Target, a peptidylprolyl isomerase from Pseudoteredinibacter (possibly one domain of it): MNLGRSLVKQVSMQTGLGELIFELYPNKAPKTVANFLRYVESKRFNGSDFFRIVTEAHPQTEDPVKIETIQGGLNIDHPNLLESIGHEPTTETGLHHRRGSLSMARYQVGSANGSFFICFRDEPALDFAGARQPDGQGFAVFGQLVDGYPVLDALYARAERDEYLTTPIAIEQVSVLHAP
Starting binder, a 64-residue minibinder: QNKFNVSEEEVQAYVEQVMAVVMASKTGKVDLSPDRLREILGLYNPDLGELLAEIKKRVIKRQI

Modelled complex:
Amino acid sequence: MNLGRSLVKQVSMQTGLGELIFELYPNKAPKTVANFLRYVESKRFNGSDFFRIVTEAHPQTEDPVKIETIQGGLNIDHPNLLESIGHEPTTETGLHHRRGSLSMARYQVGSANGSFFICFRDEPALDFAGARQPDGQGFAVFGQLVDGYPVLDALYARAERDEYLTTPIAIEQVSVLHAP
Amino acid sequence: QNKFNVSEEEVQAYVEQVMAVVMASKTGKVDLSPDRLREILGLYNPDLGELLAEIKKRVIKRQI
């Protein structure tokens, strides 16, 4: 019997503002978690950054509903991107966008690859059938912040007048945490 | 005053042209280098670097 099939993984994200620890749910969002772990284990997030912070103070005029999110990782044109993955909506996973949720940015369904975001607050508009994404399929939650909420607050406090940061916040290292 | 010397409607039209290429990608990856953006948009004026950077920024913002 392989009891080493723990379906909860933890990762440490060392940032320029401190450490974030996320819990990932491979039993609920297997494609999305496997994709994220491919970037972690191949060190593709090391030296990336958080590059966009969206707040209620921003106009968000092209969007049907306002959100508060902190986005990072590798953008669509980054040379180290891997192939995109199939979409795992919140109705299939049972995971929903709450404060501290880790989720995948995307364009069309099936385009998620190397960019993720953290919810600063509960964001039901990002779930399946939520209004933020007009195609109605929402975004794929795959993890949850379980330590480092003061760092999340510090990230949010670095918001600029523009959503796109002129001073990106380094993601120095992301690594899998193993049970002692 | 728009520092790119184009209307906001025109900038949005450029963004939509690039977005059509993004949405057509089978791999989820798209080259958004200045040279590729010039090619997509048919814009070859060398003084357009700030406009192309703005277009790329708006395309990236469309992810969420």

Enzymes of this family catalyze the cis-trans isomerization of peptide bonds that precede proline. No lab data sit behind this post: the structures and the binding outcomes are all computed.

Three parts of the starting binder face the target. On helix 1, M19, V22 and M23 sit near the target's Y107 and Q108. The loop from S25 to L32 runs past target residues S84, L81, I76 and D77. On helix 3, K56, K57, K61 and R62 pair with target acids D77, D162 and E62. Just after that helix, I64 sits among target residues I67, F117, L126 and F139, a largely greasy pocket.

Each step below changes the template, meaning the best design so far.

### Step 1: I60A

The I60A variant is predicted to leave this binder better able to bind the target, so it becomes the template. Position 60 is on helix 3, where the isoleucine packs on the target's N75. Alanine gives up that packing, while its backbone gains a modelled H-bond to Y164. Elsewhere, binder M23 now packs on Y107, but V30 loses a backbone H-bond with I76. With gains and losses this mixed, the contacts don't really explain the improvement.

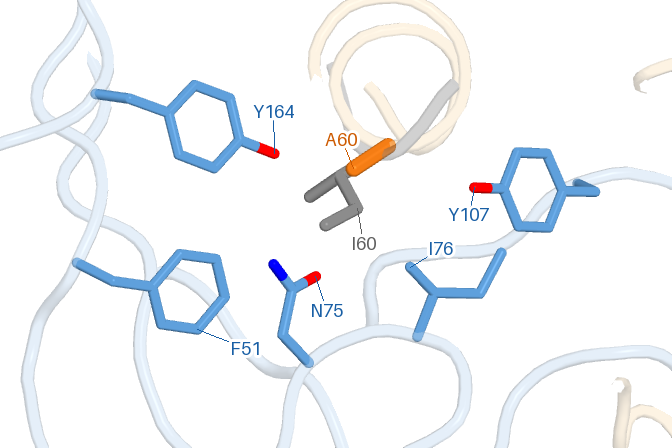
Close-up of I60A, with the old side chain in gray, the new one in orange and target residues, including N75, Y107 and Y164, in blue. The close-ups each come from a single predicted structure, whose polar contacts are dashed; a bond that most other predictions lack is treated as absent in the text.

### Step 2: K57R

For the binder in complex with the target, K57R is predicted to be an affinity-neutral change, and the template stays as it was. K57, on helix 3, forms a salt bridge with the target's D162 and packs on Y164. Arginine keeps the salt bridge and loses the packing. Both side chains are positively charged, which probably matters most next to an acid.

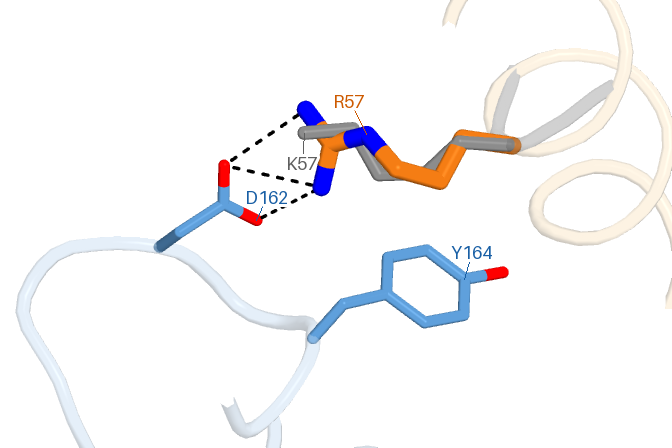
Close-up of K57R, with target residues D162 and Y164.

### Step 3: R62K

This variant is built from the template, and toward the target it is predicted to be neither stronger nor weaker. The template is kept. R62 on helix 3 packs on the target's Y107 and forms a salt bridge with E62. Lysine keeps the first contact and loses the second. The E62 salt bridge therefore seems to add little here.

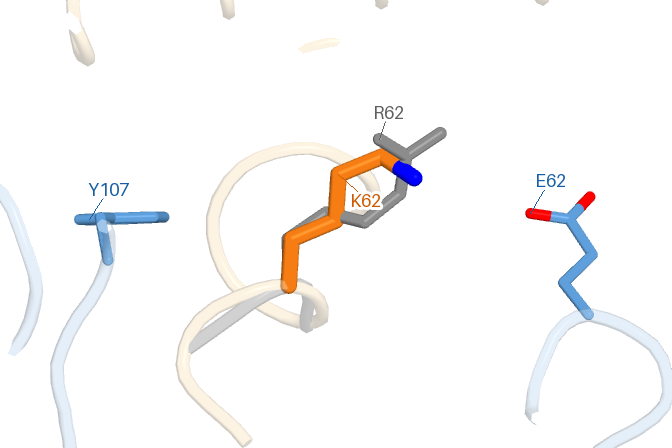
Close-up of R62K, with target residues E62 and Y107.

### Step 4: K61N/Q63Y

Once K61N/Q63Y is made, the interaction with the target is predicted to be severely undermined, so the pair is dropped. In the template, K61 packs on target residues R52, E163 and Y164, and its backbone H-bonds to R52. Q63 H-bonds to N75, packs on Y107 and shares a backbone H-bond with R106. The variant's modelled pose is too uncertain to read new contacts from. Asparagine removes a positive charge near an acid, which may hurt, but the two swaps can't be separated.

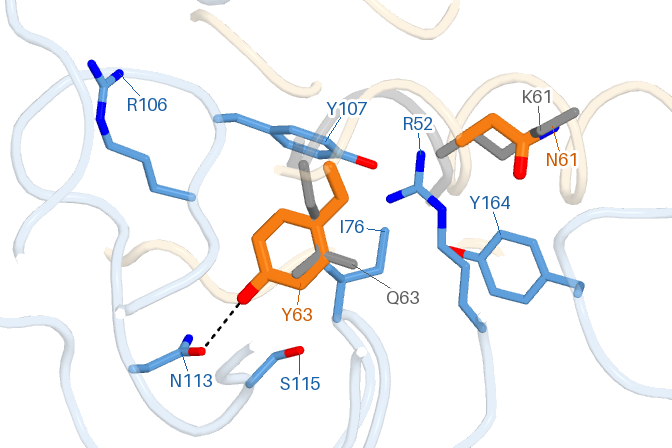
Close-up of Q63Y and K61N, with target residues including R52, R106, Y107 and Y164.

### Step 5: Q12L

The Q12L variant is predicted to leave this binder just as able to bind the target, and the template stands. Q12 is on helix 1 and H-bonds to the target's E62. Leucine can't make that bond and has only marginal contact with E62. As in step 3, losing a contact with E62 appears to cost little.

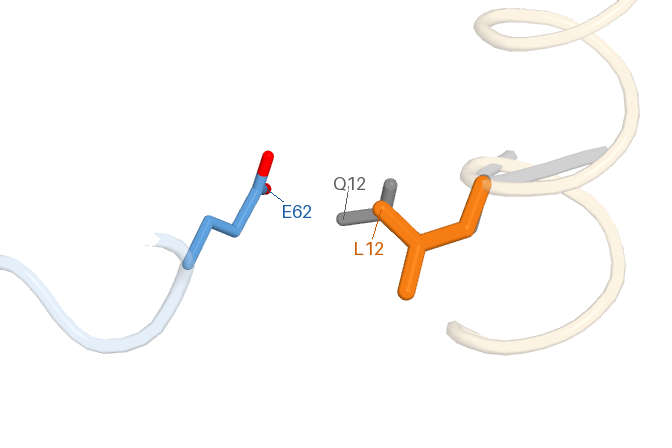
Close-up of Q12L, with target residue E62.

### Step 6: K61R/I64L

For the binder in complex with the target, K61R/I64L is predicted to be an affinity-enhancing change, and both swaps go into the template. R61 forms salt bridges with target acids D63 and E163 and still packs on Y164, though it also sits near the like-charged R52 and R132. L64 keeps its backbone H-bonds to R52 and R132 and still packs on I67, F117 and F139, trading L126 for T69. The added salt bridges may help, but this step alone can't divide the credit between the two swaps.

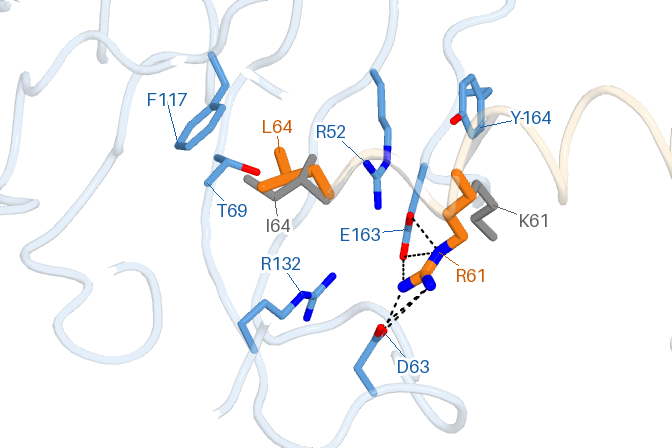
Close-up of I64L and K61R, with target residues including D63, T69, F117 and E163.

### Step 7: L32Y

This variant is built from the template, and toward the target it is predicted to be far weaker, so it is not kept. L32, in the loop, packs on the target's I76 and D77, and its backbone H-bonds to D77. Tyrosine holds no steady contact with the target. The disturbance spreads: M23 loses its backbone H-bond to Q108, and T27 loses its packing on E83 and one of its H-bonds with S84. Tyrosine is probably too bulky for leucine's place.

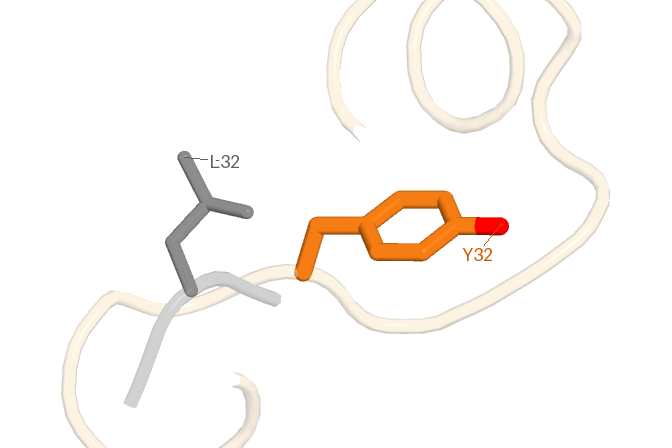
Close-up of L32Y, with the old binder laid onto the new pose and no target residue near enough to draw.

### Step 8: T27V

Once T27V is made, the interaction with the target is predicted to be undermined, and the template is unchanged. T27 is a loop residue that packs on the target's E83 and holds S84 through backbone H-bonds. Valine is left with only marginal contacts to L82, S84 and N113. It is close to threonine in size but lacks the hydroxyl, so a fully greasy side chain may suit this polar spot poorly.

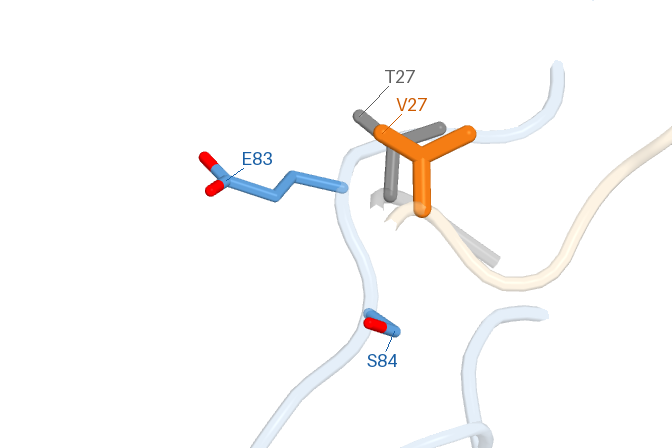
Close-up of T27V, with target residues E83 and S84.

### Step 9: K29Y/R61V

The K29Y/R61V variant is predicted to leave this binder far less able to bind the target, and neither swap is kept. K29, in the loop, H-bonds through its side chain to the backbone of the target's L81 and packs on L81 and L82. R61 brings the salt bridges to D63 and E163. The new pose is too uncertain to read contacts from. Valine has no charge to offer those acids, a likely part of the loss, but K29Y may contribute as well.

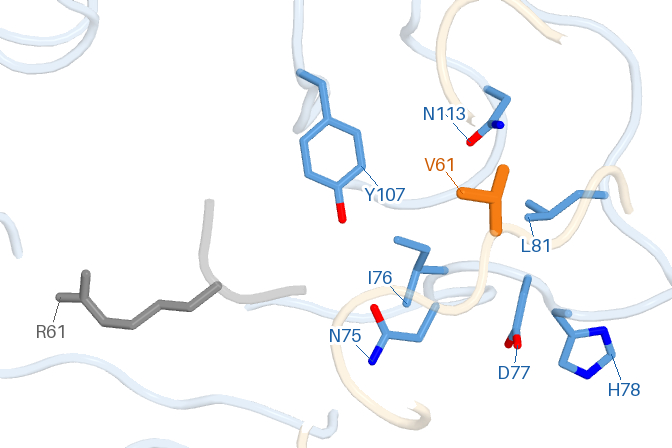
Close-up of R61V, laid onto the earlier design's pose, with target residues including N75, D77, L81 and Y107.

### Step 10: R61Y

For the binder in complex with the target, R61Y is predicted to be an affinity-reducing change, so arginine stays. Tyrosine is far from idle: it packs on target residues R52, E163 and Y164 and H-bonds to D162 and to the backbone of Y164. What goes missing is the pair of salt bridges to D63 and E163. That suggests positive charge counts for more here than extra packing.

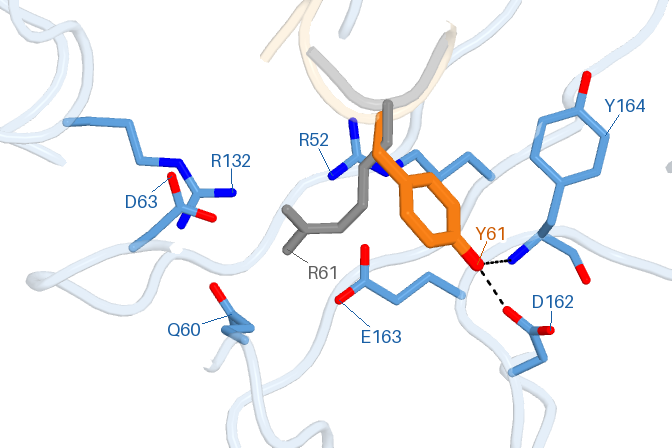
Close-up of R61Y, with target residues including R52, D63, D162 and E163.

### Step 11: A60I

This variant is built from the template, and toward the target it is predicted to be neither stronger nor weaker. Alanine stays. The swap reverses step 1 on the newer background. Isoleucine packs on the target's N75 again, V30 regains its backbone H-bond with I76, and L64 loses its contact with T69. The benefit of alanine seen earlier may therefore depend on its surroundings.

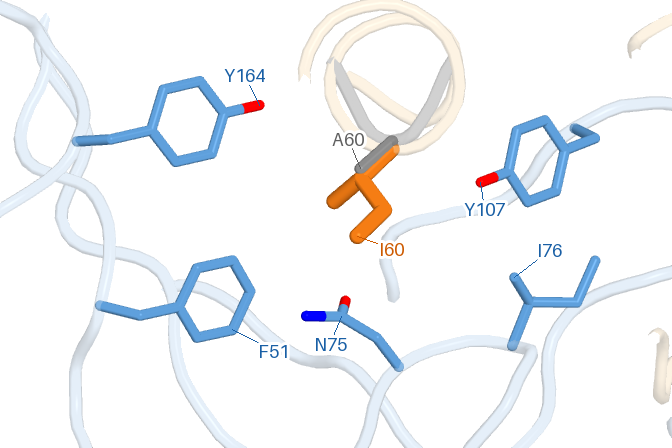
Close-up of A60I, with target residues including N75, I76, Y107 and Y164.

### Step 12: T27W/L32M

Once T27W/L32M is made, the interaction with the target is predicted to be undermined, and the template stays put. W27 keeps the backbone H-bonds with S84 but loses the packing on E83. M32 still packs on I76 and D77, without the backbone H-bond to D77. T27V also loses the E83 packing, so that contact may matter, though L32M could share the blame.

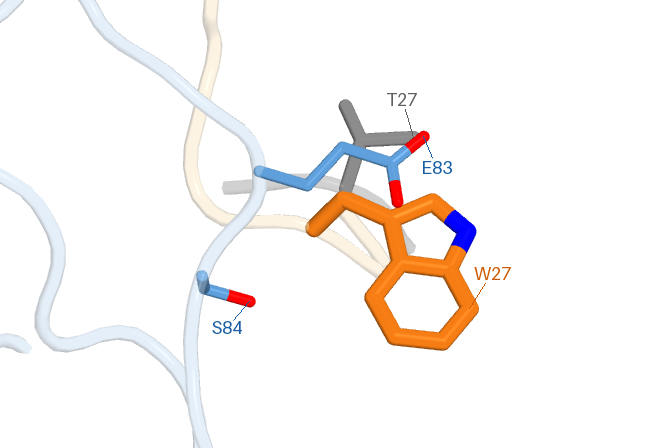
Close-up of T27W, with target residues E83 and S84.

### Step 13: E8P

The E8P variant is predicted to leave this binder just as able to bind the target, and the template is kept. E8, on helix 1, sits near the target's E62, two negative charges side by side. Proline removes that clash and makes no steady contact of its own. The repulsion is probably weak to begin with.

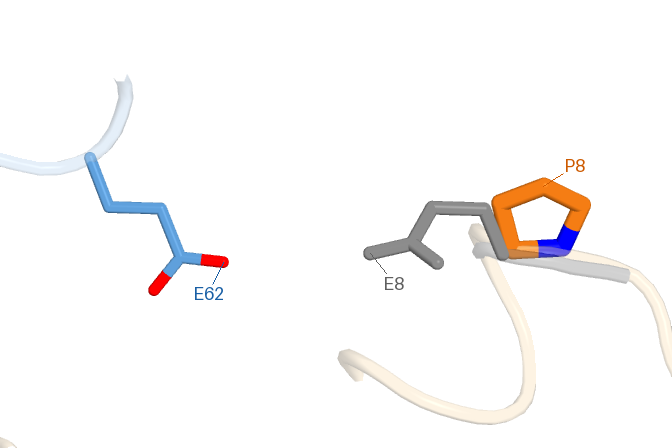
Close-up of E8P, with target residue E62.

### Step 14: S33V

For the binder in complex with the target, S33V is predicted to be an affinity-reducing change, so serine stays. Both side chains have only marginal contact with the target's D77. Elsewhere, L64 loses T69 while Q63 gains packing on A105 and R106. The same shifts appear in step 11 without a penalty, so the contacts don't explain this result.

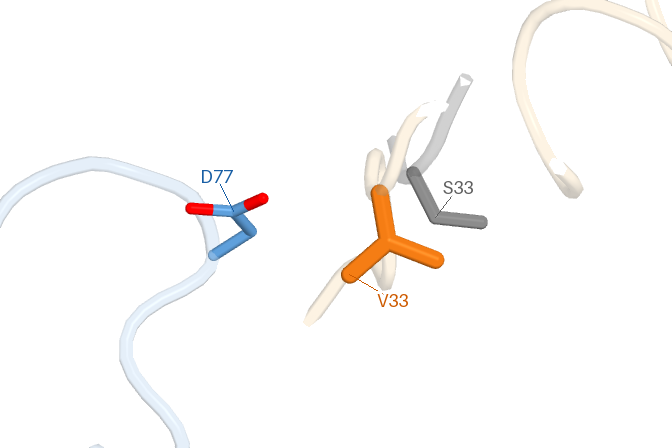
Close-up of S33V, with target residue D77.

### Step 15: N2R/L51M

This variant is built from the template, and toward the target it is predicted to be neither stronger nor weaker, so it is not adopted. Neither position has a steady contact with the target before or after. The only listed change is that E8 no longer sits close to E62. Swaps this far from the interface plausibly have little to act on.

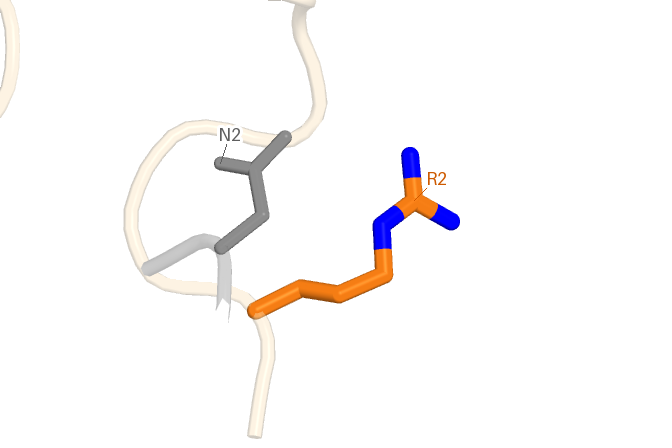
Close-up of N2R, with the old binder laid onto the new pose and no target residue near enough to draw.

### Where it ends up

The best design is the start plus I60A, K61R and I64L, and it is predicted to bind far better than the start.

Final binder: QNKFNVSEEEVQAYVEQVMAVVMASKTGKVDLSPDRLREILGLYNPDLGELLAEIKKRVARRQL

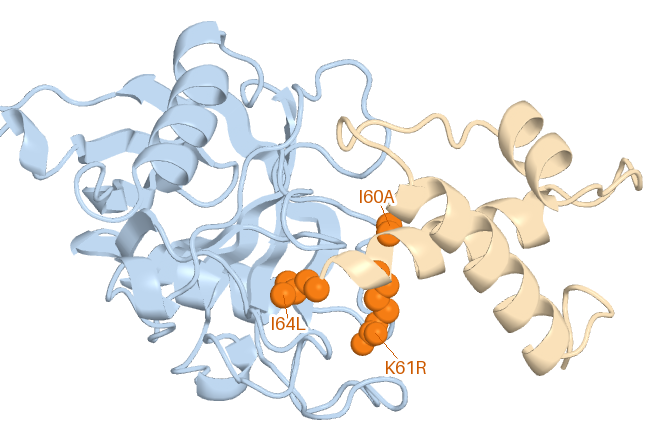
The whole final complex, with the target in pale blue, the binder in pale orange and the side chains that differ from the start as orange spheres.

### What this target wants from a binder

The predictions favor a positive charge on helix 3 facing the target's acids. At 61, arginine looks best: tyrosine alone is weaker, and asparagine and valine each appear in much weaker pairs. At 57, lysine and arginine serve equally well against D162. At 62, either one works beside Y107.

In the loop, keep leucine at 32 and avoid tyrosine there; methionine is unresolved, since it was only tried alongside T27W. Keep threonine at 27, because valine is weaker and tryptophan sits in a weaker pair. Serine at 33 is favored over valine, for no visible reason. K29 and Q63 make good contacts, but each was changed only as part of a pair, so their own weight is uncertain.

Position 64 wants a greasy side chain for the pocket around F117 and F139. Leucine is in the best design, though its edge over isoleucine was never isolated. Alanine at 60 helps on the first background and makes no difference on the later one. Contacts with E62, from positions 8, 12 and 62, look like a poor place to spend effort.